# Designing a minibinder against a Bacteroidota nucleotidyltransferase

A phenylalanine sits on one helix of our target, a nucleotidyltransferase from Bacteroidota, at a site that also takes in acidic loops and a strand rich in aromatic residues. We start from a 67-residue minibinder. All structures and binding outcomes here come from computed models of the complex, not from measurement.

Target sequence: MKNLIECTKYNCQILNNHKVEYLIIGGTAVAIHGYPRLSTAPDGSLLGKHDLDFWYNPTYENYFKLLKALKDIGFESNFFDEIEPDPSKSFFKYEFEDYKLDFLPNIKGLDKFNKAYSNRLIVNLEGVELSVISYEDLITTKKFSKREKDRIDIEMLKKINQNNNNPQHTI

Starting binder: NKGYLYVIYYDYEPESEEDRLISKINRVLSRHLGYTIDEIEENYKIIKNFTVEELEALLEKLEKEAQ

Backbone model:
Amino acid sequence: MKNLIECTKYNCQILNNHKVEYLIIGGTAVAIHGYPRLSTAPDGSLLGKHDLDFWYNPTYENYFKLLKALKDIGFESNFFDEIEPDPSKSFFKYEFEDYKLDFLPNIKGLDKFNKAYSNRLIVNLEGVELSVISYEDLITTKKFSKREKDRIDIEMLKKINQNNNNPQHTI
Amino acid sequence: NKGYLYVIYYDYEPESEEDRLISKINRVLSRHLGYTIDEIEENYKIIKNFTVEELEALLEKLEKEAQ
Repeated sequence: MKNLIECTKYNCQILNNHKVEYLIIGGTAVAIHGYPRLSTAPDGSLLGKHDLDFWYNPTYENYFKLLKALKDIGFESNFFDEIEPDPSKSFFKYEFEDYKLDFLPNIKGLDKFNKAYSNRLIVNLEGVELSVISYEDLITTKKFSKREKDRIDIEMLKKINQNNNNPQHTI
Repeated sequence: NKGYLYVIYYDYEPESEEDRLISKINRVLSRHLGYTIDEIEENYKIIKNFTVEELEALLEKLEKEAQ
């Protein structure tokens, strides 16, 4: 799996098959909302591996669906022998040679998953449905960051949103 | 397509005593009684509406079985 589009499709298809409630966040969400060239980020955040970040609904019902999806994504089945099954606390990291996955139960600067989820951007990427954090919530997450690249992302997103951007359908 | 999966645990307090007890029950089922995810999920469907007293009693019983 060699590029961001294919990584996103593969993982989101599996999440969708298990009916996991999730939101794409982070750099992939920035790209979807209006940063069409991931390789051109000024701070080098796009050098090397792709990072796919997901915020998942931290309910037990969704947690069990997520665990089944993680199993299908390709981890060893005995992983659960050692976990503490608590969705509110569990930050899953999946590191592949070509990319990384992060599944976070909570996002700094945002309150409840269900509010953010009700406002989500839904995108069809080559036949795969994506659930993406809203423009407003993405900006909010970036405001809590002190990194220069996040400031640049905010300014780019604001310009695109002002000029003709339809944030629910941007790809 | 081999990856390395791990978990980092946040220091986060469950909002309710029920959720805290359910977390402990699921840990005993998984770590000590060999329950699969499917079995833990089926047990959750039963216990999700238990009172704190019912959850405490179940946890004590399961901890004795795990010894």

The binder's first strand pairs with the target's backbone from K89 to E95, while two binder helices lie near target Y60, F64 and P85. Every change is made in the binder and compared with the baseline, the best design so far.

## 1. V7P

Does predicted binding get better or worse with V7P?

Prediction: Worse, most likely. Binder V7, in the first strand, rests against target F79, S90 and F92, whereas proline only grazes target K89 and F91. Binder S23 also loses its hydrogen bond to target Y60. Proline's ring restricts the backbone and probably distorts the strand.

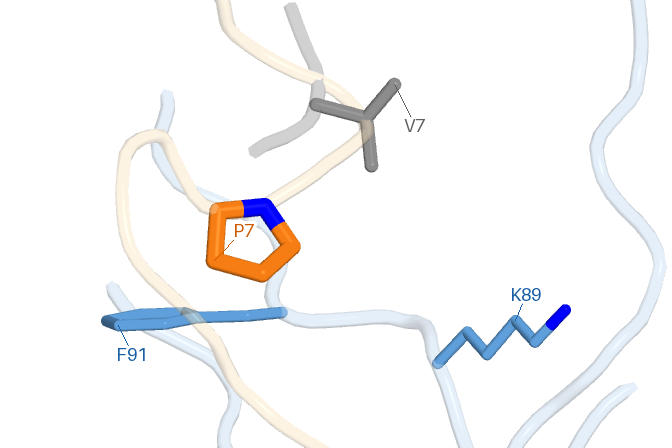
V7P near target K89 and F91, with the old binder overlaid on the new pose, the old side chain gray, the new one orange and target residues blue. Only one of the repeated predictions is pictured each time, with dashes for its possible hydrogen bonds; the discussion ignores those that don't recur across predictions.

## 2. Y4F+Y9F+I40N

How would you characterise the modelled effect of Y4F+Y9F+I40N?

Prediction: Severely impaired binding, with no reliable complex. In the baseline, strand residues Y4 and Y9 hydrogen-bond to the target backbone at E95 and E84, and helical I40 touches target F64. Polar asparagine may suit that ring poorly, but the three changes cannot be separated here.

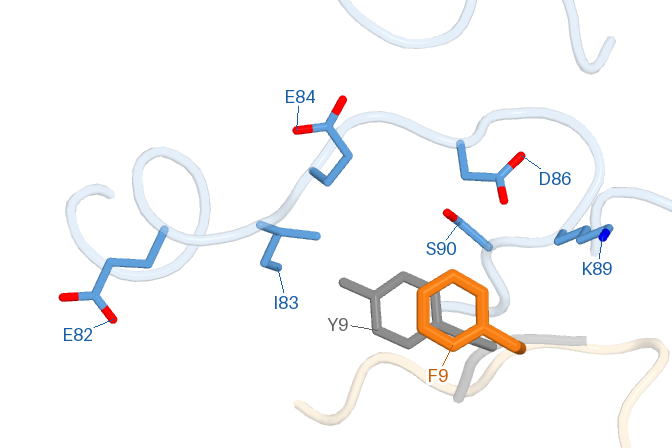
Y9F beside target I83, E84 and S90.

## 3. L5A+I22V+Y44P

Could L5A+I22V+Y44P boost predicted affinity?

Prediction: No, it likely falls sharply, and the binder finds no convincing placement. Binder L5 normally meets target F79, F92 and Y94, while helical I22 and Y44 both touch target Y60. Smaller side chains and a proline in the second helix plausibly weaken both patches.

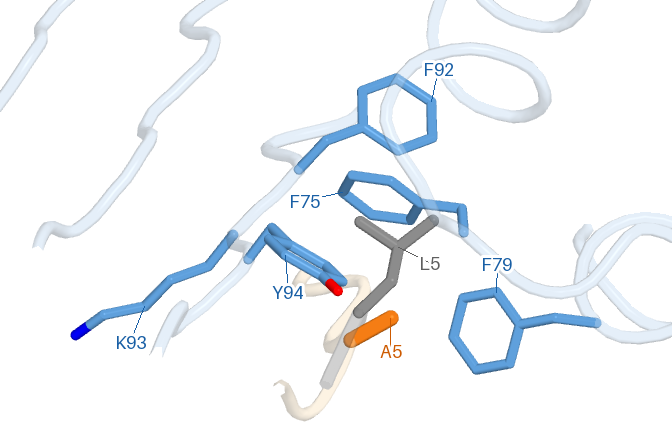
L5A beside target F79, F92 and Y94.

## 4. G3F

Is G3F expected to lose affinity?

Prediction: No, affinity is about preserved. The binder's loop glycine only brushes the target, while phenylalanine settles against target G74, Y94 and F96. The added contact brings no clear benefit, so G3 stays.

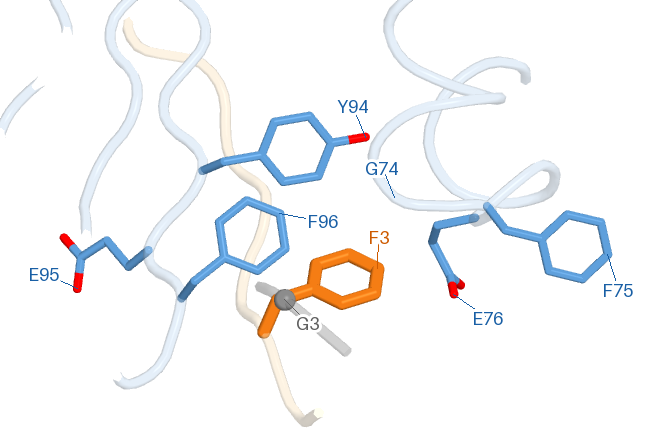
G3F near target G74, Y94 and F96.

## 5. Y4F

Would you expect Y4F to loosen the binder's hold?

Prediction: No, it tightens it. Removing the hydroxyl leaves this strand residue's backbone hydrogen bond to target E95 intact, so its contacts do not explain the gain. Y4F joins the baseline.

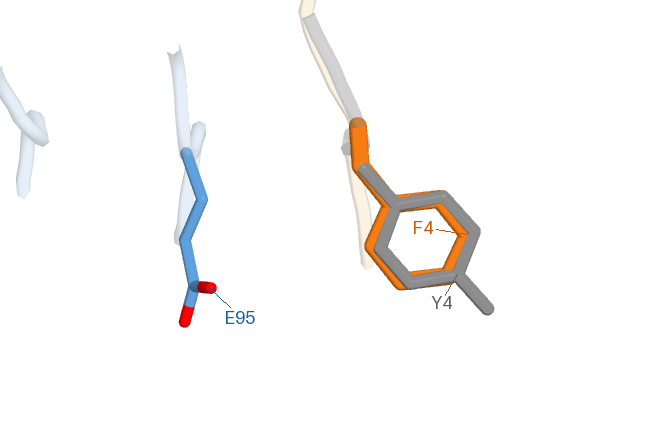
Y4F beside target E95.

## 6. I37A+E41G+Y44F

Is modelled binding better or worse with I37A+E41G+Y44F?

Prediction: Much worse, most likely, with no dependable pose. All three positions lie on the binder's second helix and touch target F64. Binder I37 also reaches target L67, I83 and P85, and E41 forms a salt bridge with target K68. Alanine and glycine probably strip away too much of this face.

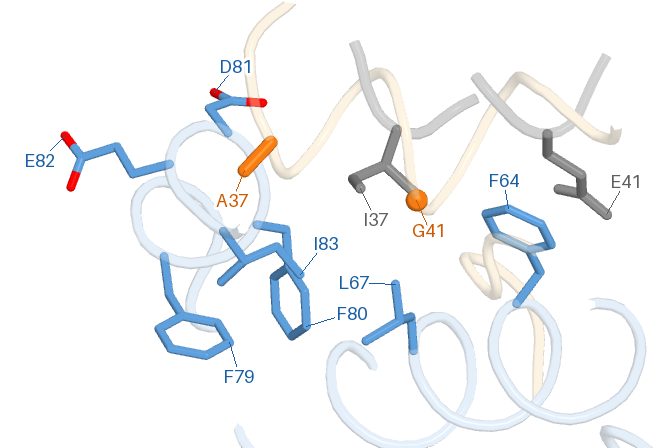
I37A and E41G near target F64, L67 and I83, with the variant overlaid on the earlier pose.

## 7. F4K+Y10Q+E41Y

What binding outcome would you predict for F4K+Y10Q+E41Y?

Prediction: Greatly impaired binding. Binder K4 and Q10 keep their backbone bonds to target E95 and K89, and Q10 adds a hydrogen bond to target N106. However, Y41 merely leans on target K68 where glutamate paired with its charge, and binder Y6 loses its side-chain bond to target E95. Backbone pairing alone seems insufficient.

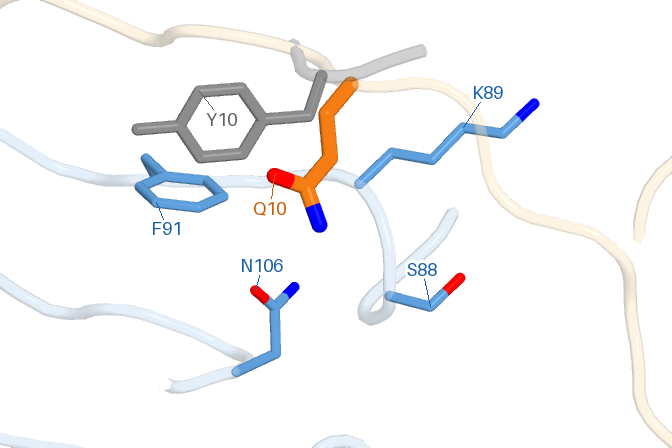
Y10Q among target K89, F91 and N106.

## 8. R31K

Could R31K strengthen modelled binding?

Prediction: No, binding likely stays level. Binder R31, on the first helix, forms a salt bridge with target E84, while lysine only skims target E82 and E84. That bridge appears dispensable, though the baseline keeps R31.

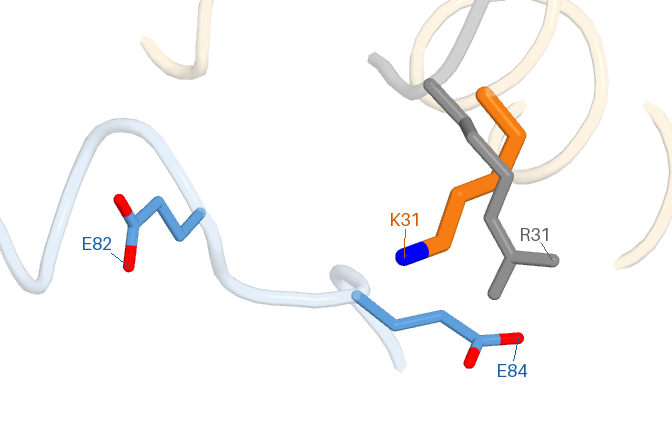
R31K near target E82 and E84.

## 9. N1Q+E41Q+Y44F

Does N1Q+E41Q+Y44F cost predicted affinity?

Prediction: Yes, affinity is lost. The binder's first residue remains marginal, and F44 keeps tyrosine's contacts with target Y60 and F64. Q41 replaces the salt bridge to target K68 with a hydrogen bond, and binder I37 leaves target I83 and P85. The missing charge is a plausible, unproven cause.

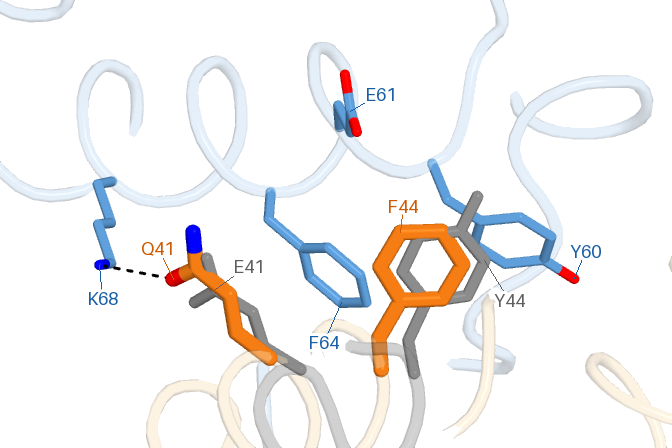
Y44F and E41Q beside target Y60, F64 and K68.

## 10. V7I+I40N+E41Q

Would you expect V7I+I40N+E41Q to weaken the binder's grip?

Prediction: Yes, drastically, leaving no trustworthy complex. Isoleucine adds bulk where binder V7 meets target F79 and F92. Asparagine puts a polar group where I40 meets target F64 and P85, and Q41 lacks the charge that pairs with target K68. Any of these could contribute.

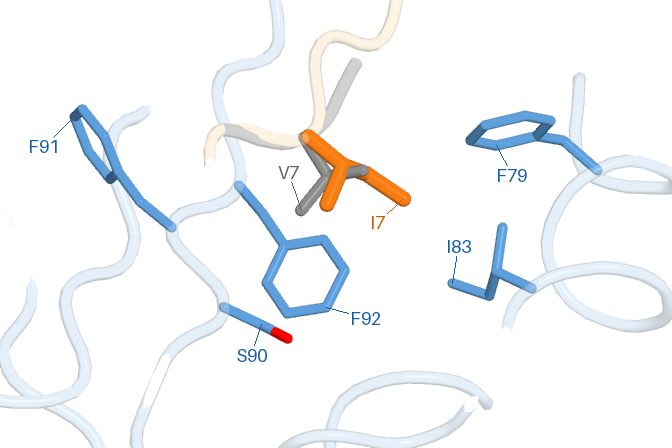
V7I beside target F79, S90 and F92.

## 11. Y10V+R31H+Y44P

Does Y10V+R31H+Y44P make predicted binding better or worse?

Prediction: Far worse, most likely, and the binder's position becomes uncertain. The changes remove binder Y10's ring from target F91, R31's salt bridge with target E84, and Y44's ring from target Y60 and F64. Both designs containing Y44P fare badly, which fits helix disruption without isolating it.

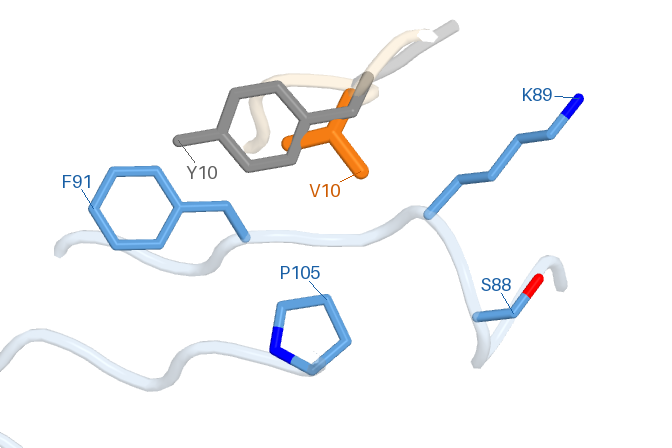
Y10V near target K89, F91 and P105.

## 12. K2Q+V7A+I40R

How would you describe the computed outcome of K2Q+V7A+I40R?

Prediction: Heavily impaired binding. Binder position 2 stays peripheral, and A7 still touches target F79 and F92 but loses S90. R40 keeps target F64 and bonds to the backbone of target F80, but gives up P85. Binder Y6 also loses its side-chain contacts with target E95. The new hydrogen bond apparently cannot offset poorer packing.

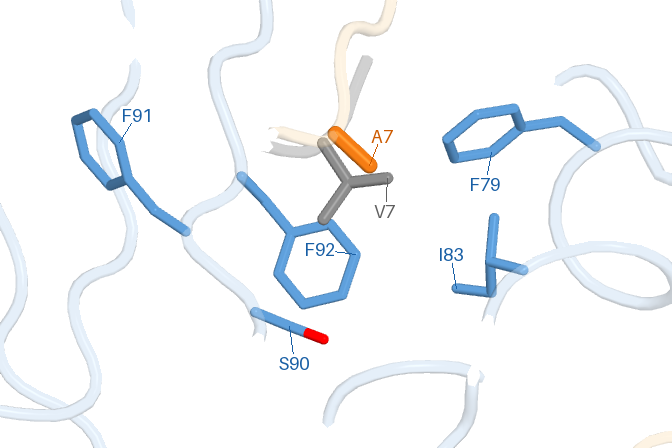
V7A beside target F79, S90 and F92.

## 13. Y6F+Y9W+E15Q

Could Y6F+Y9W+E15Q raise predicted affinity?

Prediction: No, it likely reduces it. Binder Y6 hydrogen-bonds to target K93 and E95, and Y9 to target E84, but their replacements hardly reach the target. Loop residue Q15 loses glutamate's salt bridge with target K112. Binder F4 also loses its backbone bond to target E95, suggesting the strand slips despite new helix contacts with target F80 and D81.

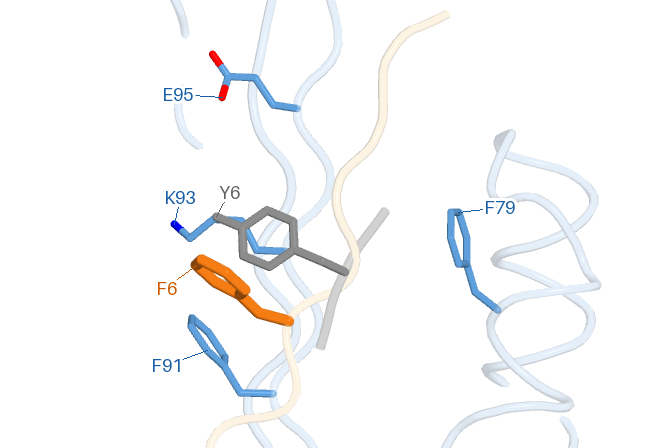
Y6F near target F91, K93 and E95.

## 14. Y10P

Does Y10P lose affinity in the model?

Prediction: Yes, a great deal. Binder Y10, just past the strand, pairs with the backbone of target K89 and lies against F91. Proline makes no lasting contact, and binder Y6 lets go of target E95. Proline has no backbone NH and restricts the chain, which probably spoils the pairing.

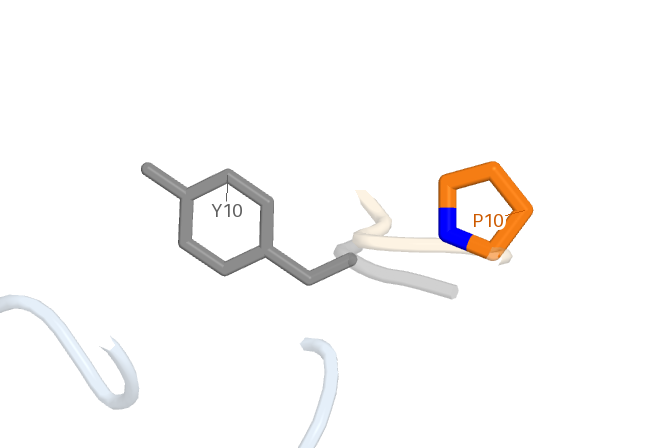
Y10P, with the old binder overlaid on the new pose and no target residue near enough to draw.

## 15. I8G+Y9E+Y10D

Would you expect I8G+Y9E+Y10D to loosen the complex?

Prediction: Yes, it loosens. Binder positions 8, 9 and 10 lose their hydrogen bonds to the target backbone at F91, E84 and K89, although D10 still touches K89. Further along, binder F4 unpairs from target E95. Flexible glycine and two adjacent acids probably make a poor strand.

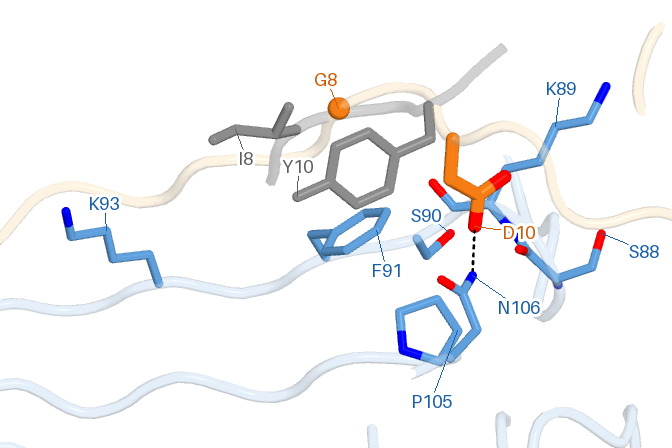
Y10D and I8G beside target K89, F91 and K93.

## 16. S23A+S30K+L33F

Is predicted binding better or worse with S23A+S30K+L33F?

Prediction: Much better, most likely. All three sit in the binder's first helix. A23 gives up serine's hydrogen bond to target D86, and position 33 has no stable target contact before or after. K30 keeps serine's bond to the backbone of target I83, adds one to D81, and rests on P85. Binder D11 and Y12 also gain bonds to target K89.

A long, positive side chain plausibly suits this acidic stretch, but no design tests S30K alone. All three changes join the baseline.

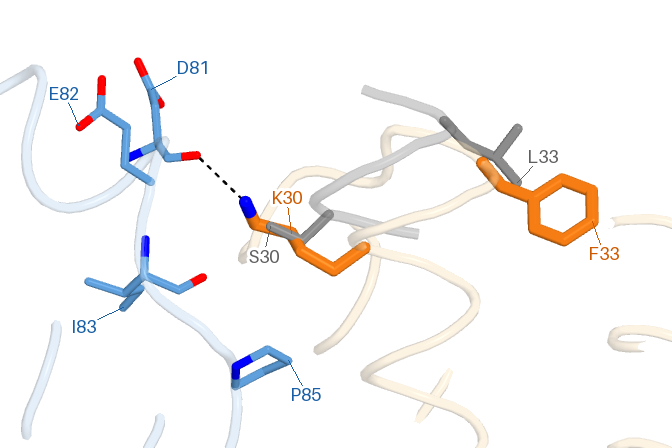
S30K and L33F, with target D81, I83 and P85.

## 17. Y12E+A23G+F33L

What outcome would you expect from Y12E+A23G+F33L?

Prediction: Impaired binding. Binder Y12 bonds to target K89 through its backbone and touches target N106, while glutamate only grazes them. G23 gains a hydrogen bond to target Y60, and L33 stays clear of the target. Binder D11 loses its salt bridge with target K89, which now lies near the like-charged binder R27. A rearranged loop may account for the decline.

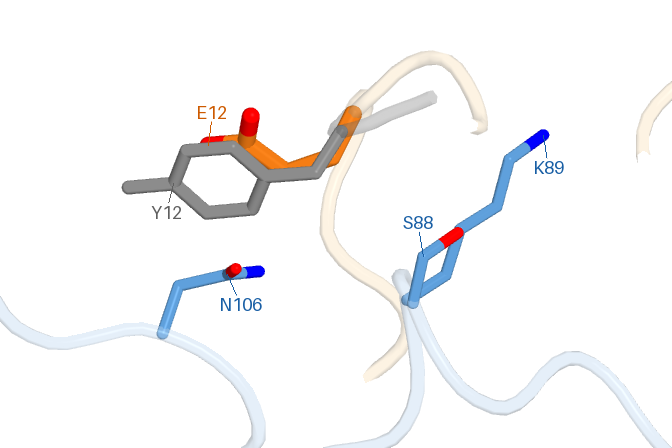
Y12E near target S88, K89 and N106.

## 18. L5E

Could L5E boost modelled binding?

Prediction: No, it likely reduces it. Binder L5 nestles against target F79, F80 and Y94, whereas glutamate only brushes target K93. Binder Y6 loses target E95, and D11 its salt bridge with target K89. A charged side chain probably fits poorly among these rings.

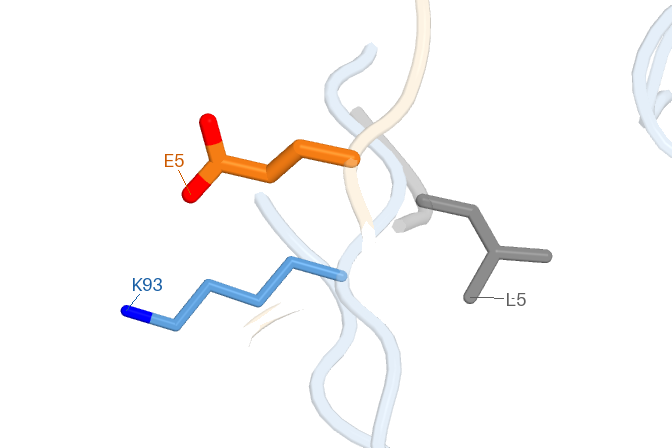
L5E near target K93, with the old binder overlaid on the new pose.

## The best design

Design 16 is the best overall, carrying Y4F+S23A+S30K+L33F. It is predicted to bind far better than the starting binder, with a confidently modelled interface.

Final binder: NKGFLYVIYYDYEPESEEDRLIAKINRVLKRHFGYTIDEIEENYKIIKNFTVEELEALLEKLEKEAQ

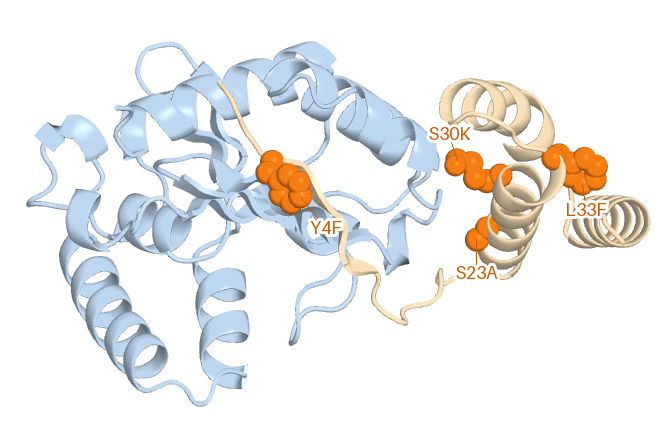
The final complex, with the target pale blue, the binder pale orange and side chains that differ from the start as orange spheres.

## What this target wants

The predictions favor an unbroken binder strand paired with target K89, F91, K93 and E95. Phenylalanine is preferred to tyrosine at binder position 4. Hydrophobic L5 and V7 face the aromatic patch around target F79, while tyrosines at 6, 9, 10 and 12 supply packing and hydrogen bonds. Avoid proline at 7 or 10 and glutamate at 5.

The remaining preferences come mostly from combined changes and are less certain. On the second helix, the models favor nonpolar I37 and I40 and aromatic Y44 around target F64, with acidic E41 opposite target K68. Designs that shrink I37, make position 40 polar or put proline at 44 all fare poorly.

Around this core, the best model places binder K30 against the target's D81–P85 stretch, and acidic binder residues beside target K89 and K112. Extra bulk at binder position 3, or lysine for arginine at 31, makes little predicted difference.